# Fitting a minibinder to a GNAT acetyltransferase

The binder covers a patchwork of helices, strands and loops on a GNAT family acetyltransferase from Limosilactobacillus, where nonpolar and aromatic side chains lie among charged ones.

Target sequence: MPIFYPGILATKGGPKMIRKMHPDDLDTIMEIWLVGNLDAHAFIGAQYWRDQLPAVRTAIQAATVYCYLLPNGTIAGFVGLTGDYLAGLFVARQYRQQGIGGQLLTFVQRRSQKLALDAYRQNQRAVSFYQRHGFTISQQDQASVHLIWAAPE

Starting binder, 67 residues: MKKVSEEERKKIEMLIKAFHANPSAPKEDVDKLEKALKENAPKEEIMKLLYKLIKPVMGGGSVLAAV

Modelled complex:
């Protein structure tokens, strides 16, 4: 599937778009990842998330990552996939509640036959968000739920 | 049965090194993934082992700030 890249000649306040992550995006993606977990998963503890940064950096580099770009080229959010597993979906703090998460999720659903993910039970907004997008809970334990989705026949 | 590509293999090898260096990663699970990759197990089996290791590192799924 062709992915639109902002070209040298295309930058006149171009449309918002979704594209694959470039290597130069990595530090921005890491910041969005960290801030997102500190905001949504504070009950785990900030030091835990900071301790994961080296492994997460490697995981993001190995994943398929799509970035949501604002017209000015700013990355407002991203979604990361490892195979059919949705490893993360994050929207930068200042751009939340503007439908960006839904646009990222719909983008990957249109390009997938099936998806799976896990979410913390305490993040009820995330669980509700995925259920509104056709995911169903297939398993759960004390801390988390496993959600699955398949493309319509 | 589908096998991982050369590009996928290199990415998974990079992750295995990162997991070995991460005290939070269960050694037994990293060893299982590493063995499966060396033996060129089916892609589905390798990815299942990989997902188990990625889940706790990536934050147990997604963070979507209050939509």
């Amino acid at each position: 599937m062709p992915i639109f890249y902002p070209g040298i000649l295309a930058t006149k306040g171009g449309p918002k778009m979704i594209r694959k992550m470039h290597p130069d995006d990595l530090d921005t993606i890491m910041e969005i990842w960290l801030v997102g977990n500190l905001d949504a998963h504070a009950f785990i503890g900030a030091q835990y998330w900071r301790d994961q940064l080296p492994a997460v950096r490697t995981a993001i580099q190995a994943a398929t990552v799509y970035c949501y770009l604002l017209p000015n080229g700013t990355i407002a959010g991203f979604v990361g996939l490892t195979g059919d597993y949705l490893a993360g979906l994050f929207v930068a703090r200042q751009y939340r509640q503007q439908g960006i998460g839904g646009q990222l999720l719909t983008f990957v659903q249109r390009r997938s036959q099936k998806l799976a993910l896990d979410a913390y039970r305490q993040n009820q907004r995330a669980v509700s968000f995925y259920q509104r997008h056709g995911f169903t809970i297939s398993q759960q334990d004390q801390a988390s739920v496993h959600l699955i989705w398949a493309a319509p026949e | 049965m589908k096998k991982v590509s050369e590009e996928e293999r290199k990415k998974i090898e990079m992750l295995i090194k990162a997991f070995h260096a991460n005290p939070s990663a269960p050694k037994e699970d990293v060893d299982k993934l590493e063995k499966a990759l060396k033996e060129n197990a089916p892609k589905e089996e390798i990815m299942k082992l990989l997902y188990k290791l990625i889940k706790p590192v990536m934050g147990g799924g997604s963070v979507l700030a209050a939509v």

All structures and binding effects here come from computed models, not measurements. Edits always name binder residues, and each variant is built on and compared with the reference, the best design so far.

## 1. G59I and V67M

Problem: Do G59I and V67M bring about stronger predicted binding than the reference's?

Solution: No, predicted binding weakens. In the binder's tail loop, G59 grazes target N37, H41, W49 and Y120, while V67 rests on target F129. The variant has no reliable pose. Isoleucine may crowd the loop, but neither edit is tested alone.

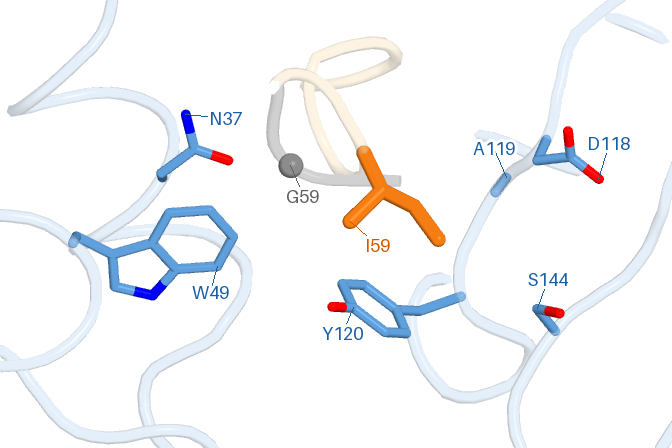
G59I (old side chain gray, new orange) with target N37, W49, D118 and Y120 (blue). These views use one predicted model apiece and draw its polar contacts as dashes; a bond that most other predictions lack is treated as absent in the text.

## 2. Y51R and V63A

Problem: Would Y51R and V63A likely compromise the binder's hold?

Solution: Unlikely; the predicted hold tightens greatly, and both edits enter the reference. On binder helix 3, R51 keeps tyrosine's contact with target Y85 but loses its hydrogen bonds. In the tail, A63 gives up valine's packing against target G36, A40 and F90 and its backbone bond to target L89. These losses do not explain the gain.

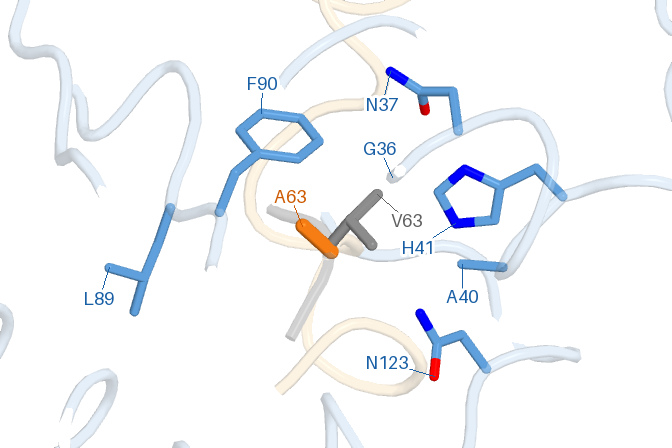
V63A with target G36, A40, L89 and F90.

## 3. M58V

Problem: Is the target predicted to be bound less tightly after M58V?

Solution: Yes, far less tightly. M58, ending helix 3, lies against target V56 and A87, and its backbone hydrogen-bonds to target W33. With valine, the binder's placement is uncertain. A short, branched side chain may lack the reach and suit the helix poorly.

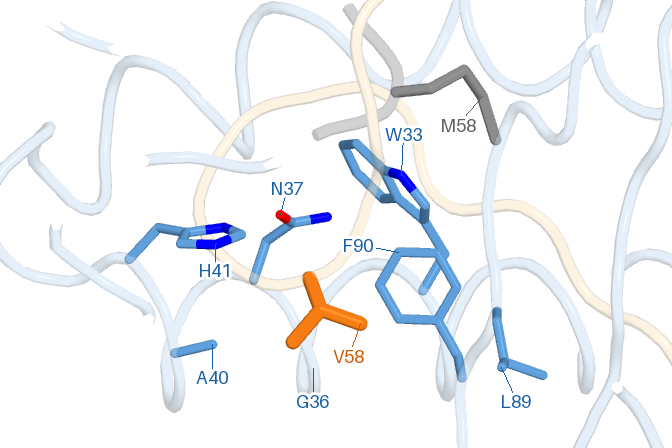
M58V, laid onto the earlier design's pose, with target W33, N37, L89 and F90.

## 4. G60L

Problem: Is computed binding diminished in the G60L variant?

Solution: Yes, sharply. The tail's G60 skims target A87, G88, L89, F90 and D118. Leucine yields no dependable pose, suggesting that this spot needs glycine's small size or flexibility.

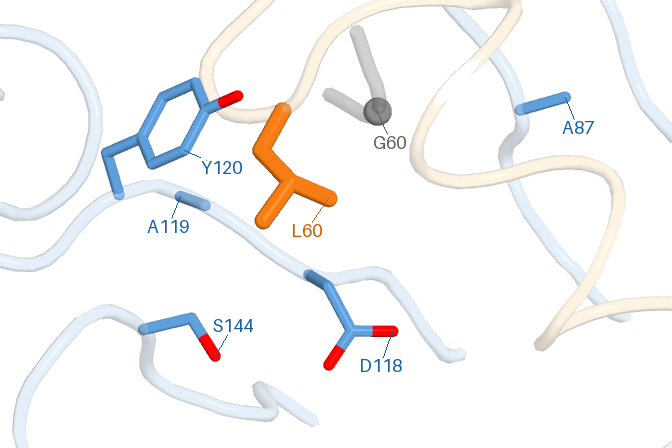
G60L with target A87, D118 and Y120.

## 5. N22E

Problem: Does N22E make the binder bind better in the model?

Solution: No, predicted binding is far worse. N22, in a binder loop, hydrogen-bonds to target Q52 and touches target A55. No trustworthy pose emerges with glutamate, which is longer, charged and unable to donate a side-chain hydrogen bond.

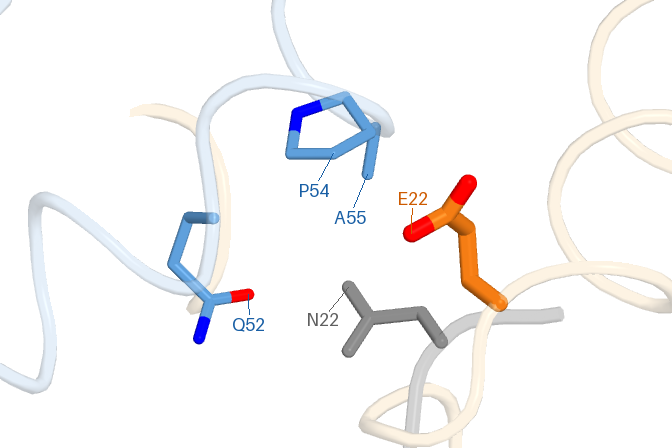
N22E with target Q52, P54 and A55.

## 6. K55Q and A65Y

Problem: Do K55Q and A65Y hurt predicted binding?

Solution: Yes, they hurt it. On helix 3, Q55 stays against target D118 but loses lysine's hydrogen bond to target S144. The tail's Y65 gains packing with target D39, A40 and R96 and bonds to that aspartate's backbone. Losing lysine may outweigh these additions, though the effects are not separated.

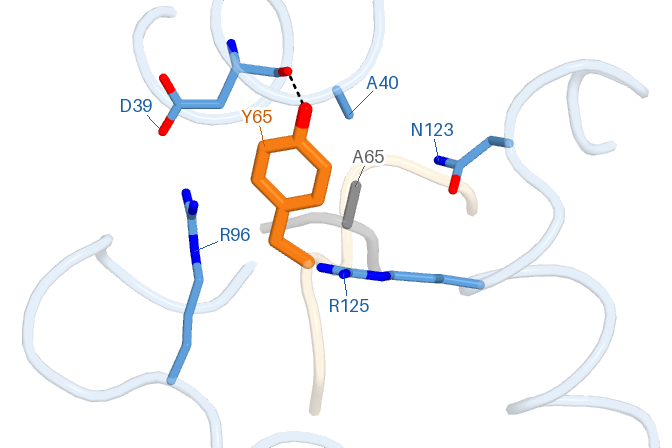
A65Y with target D39, A40 and R96.

## 7. K55E

Problem: Does K55E bring about stronger modelled binding?

Solution: No, modelled binding weakens greatly. K55 meets target D118 and S144, whereas the variant cannot be placed with confidence. Repulsion between glutamate and the target's aspartate is a plausible cause.

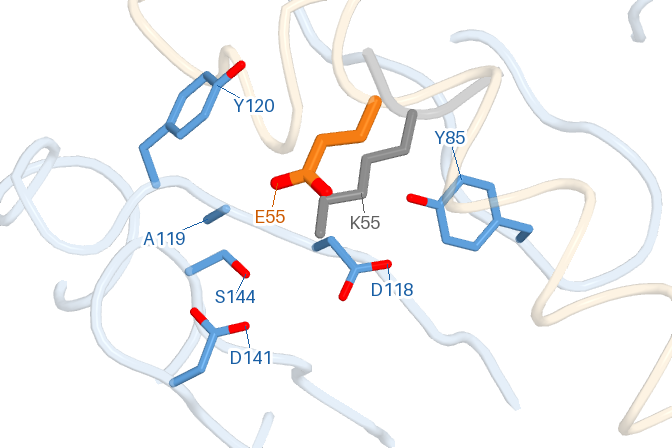
K55E with target D118, D141 and S144.

## 8. P56I

Problem: Would P56I likely compromise the binder's hold?

Solution: Unlikely; the hold is predicted to tighten, and P56I joins the reference. Both residues hydrogen-bond through their backbone to target Y48. Binder A18 gains contact with target A55, while binder V57 and M58 lose contacts. The interface offers no clear explanation; removing proline may relax helix 3.

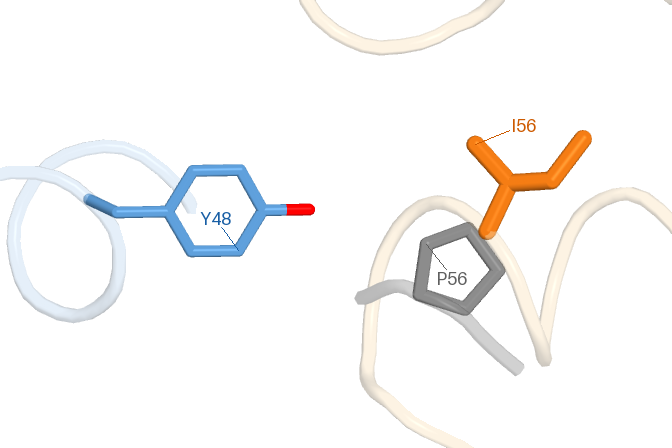
P56I with target Y48.

## 9. R51M

Problem: Is the target expected to be bound less tightly after R51M?

Solution: No, about equally tightly, so the reference stays. Methionine leans on target Y85 as arginine does, suggesting that positive charge adds little here.

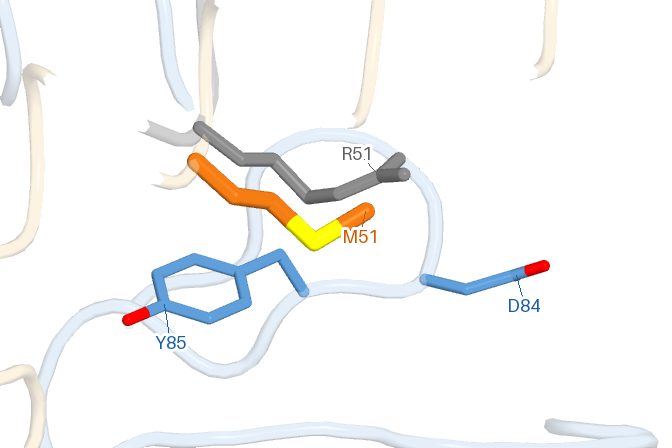
R51M with target D84 and Y85.

## 10. R51K

Problem: Is predicted binding diminished in the R51K variant?

Solution: No, it is about level, and R51 stays. Lysine also lies against target Y85; these long, flexible side chains appear interchangeable.

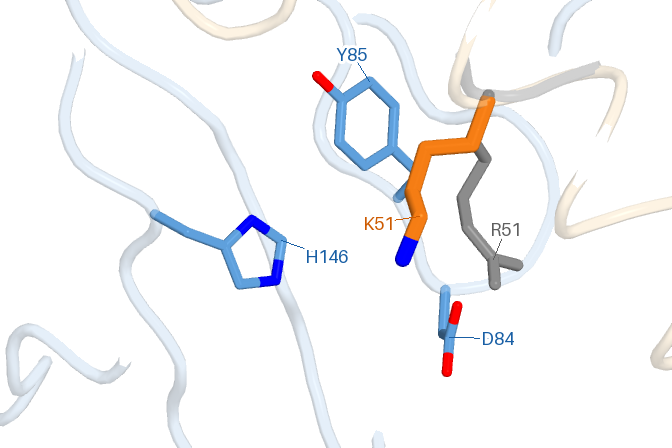
R51K with target D84, Y85 and H146.

## 11. R51Y

Problem: Does R51Y make the binder bind better in the model?

Solution: Yes, predicted binding goes up, and the reference regains its starting tyrosine. Y51 keeps the contact with target Y85, adding packing against target T82 and hydrogen bonds to the backbone of target T82 and D84. Its ring and hydroxyl seem to suit this strand and loop. By inference, V63A probably drives the gain in variant 2.

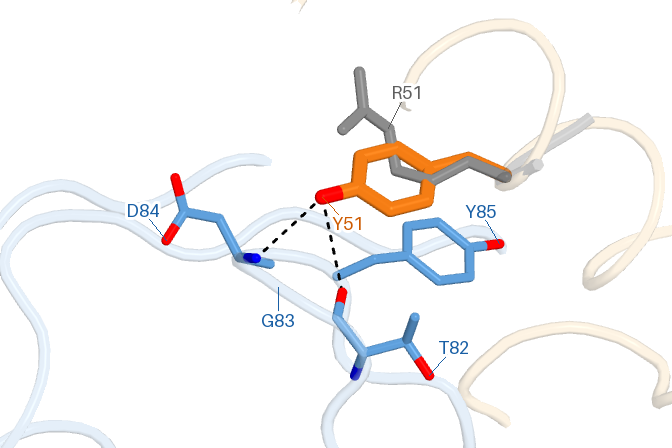
R51Y with target T82, G83, D84 and Y85.

## 12. K55L and V67A

Problem: Do K55L and V67A hurt computed binding?

Solution: Yes, badly. L55 lies along target D118, A119 and Y120 but forfeits lysine's salt bridge to target D118 and hydrogen bond to target S144. A67 gains a backbone bond to target G99. The lost charge pairing is a likely cause, although V67A may contribute.

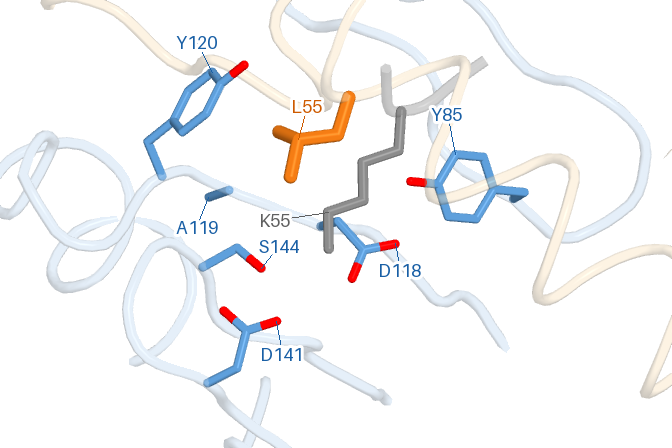
K55L with target D118, A119, Y120 and S144.

## 13. P26K

Problem: Does P26K bring about stronger predicted binding?

Solution: No; it roughly matches the reference, which is retained. Neither residue at this binder loop position touches the target consistently, and contact shifts elsewhere apparently balance out.

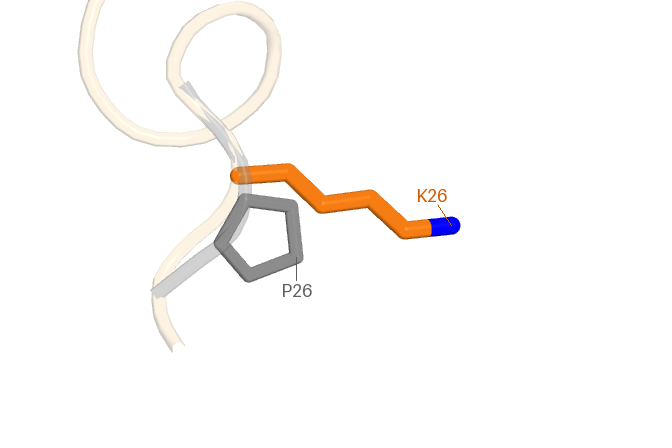
P26K, with no target residue close enough to draw.

## 14. N22K and V67Y

Problem: Would N22K and V67Y likely compromise the binder's hold?

Solution: Yes, the predicted hold suffers greatly. K22 trades the hydrogen bond to target Q52 for one to the backbone of target D51, while Y67 settles against target R125. Binder K55 also loses its salt bridge. Either edit could be responsible.

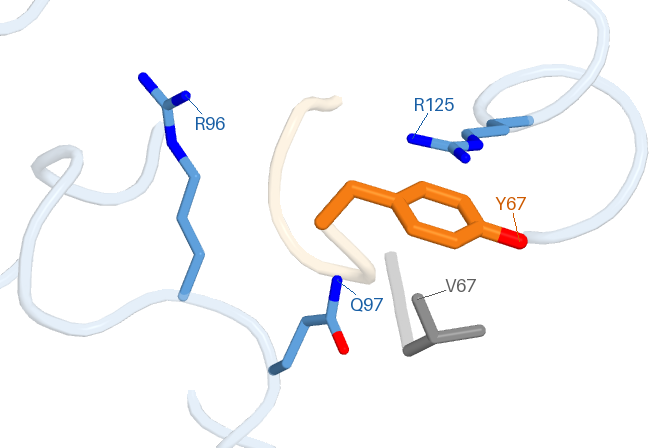
V67Y, the old binder laid onto the new pose, with target R96, Q97 and R125.

## 15. A63G

Problem: Is the target predicted to be bound less tightly after A63G?

Solution: No, about equally tightly, and A63 stays. In the current reference, alanine nestles against target L89, F129 and Y130; glycine makes only glancing contacts. Smallness may matter more here than packing.

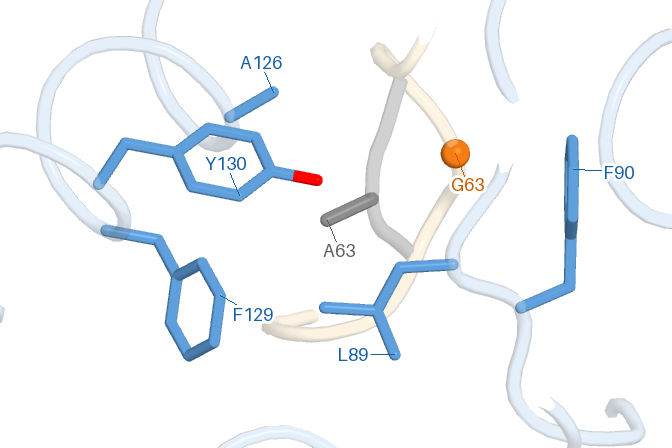
A63G with target L89, F129 and Y130.

## 16. N22A

Problem: Is modelled binding diminished in the N22A variant?

Solution: Yes, severely. Alanine loses the hydrogen bond to target Q52, and binder helix 1 loses some packing against target T58. Every variant replacing N22 fares far worse, suggesting that its amide helps position the binder.

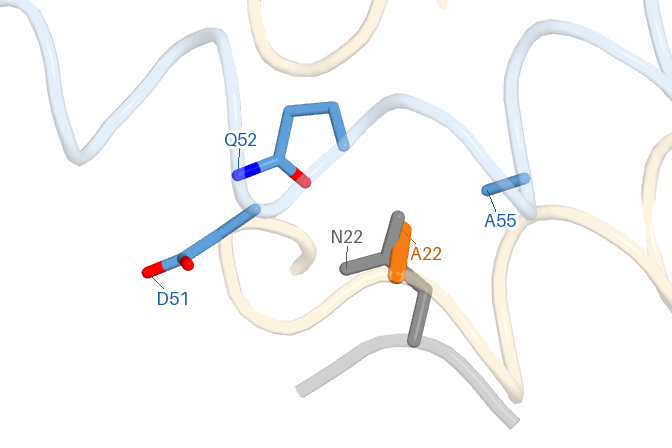
N22A with target D51, Q52 and A55.

## What this target wants

The best design is variant 11, which differs from the start by P56I and V63A and is predicted to bind far better.

Final sequence: MKKVSEEERKKIEMLIKAFHANPSAPKEDVDKLEKALKENAPKEEIMKLLYKLIKIVMGGGSALAAV

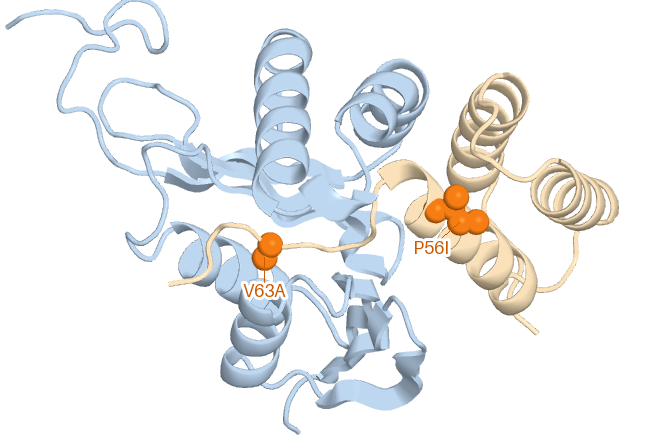
The final complex, target pale blue and binder pale orange, with side chains that differ from the start as orange spheres.

The predictions favor asparagine at binder position 22 to meet target Q52, tyrosine at 51 against target T82 and Y85, and lysine at 55 to pair with target D118 and S144. Nonpolar packing comes from binder M58 on target V56 and A59, and from binder M14, L15 and A18 around target T58. Isoleucine is preferred to proline at 56.

In the tail, they favor glycine at 60, possibly also at 59, and alanine or glycine at 63. They argue against bulk at 60, an acid at 55, valine at 58 and replacing N22. Extra contacts alone do not ensure better predicted binding.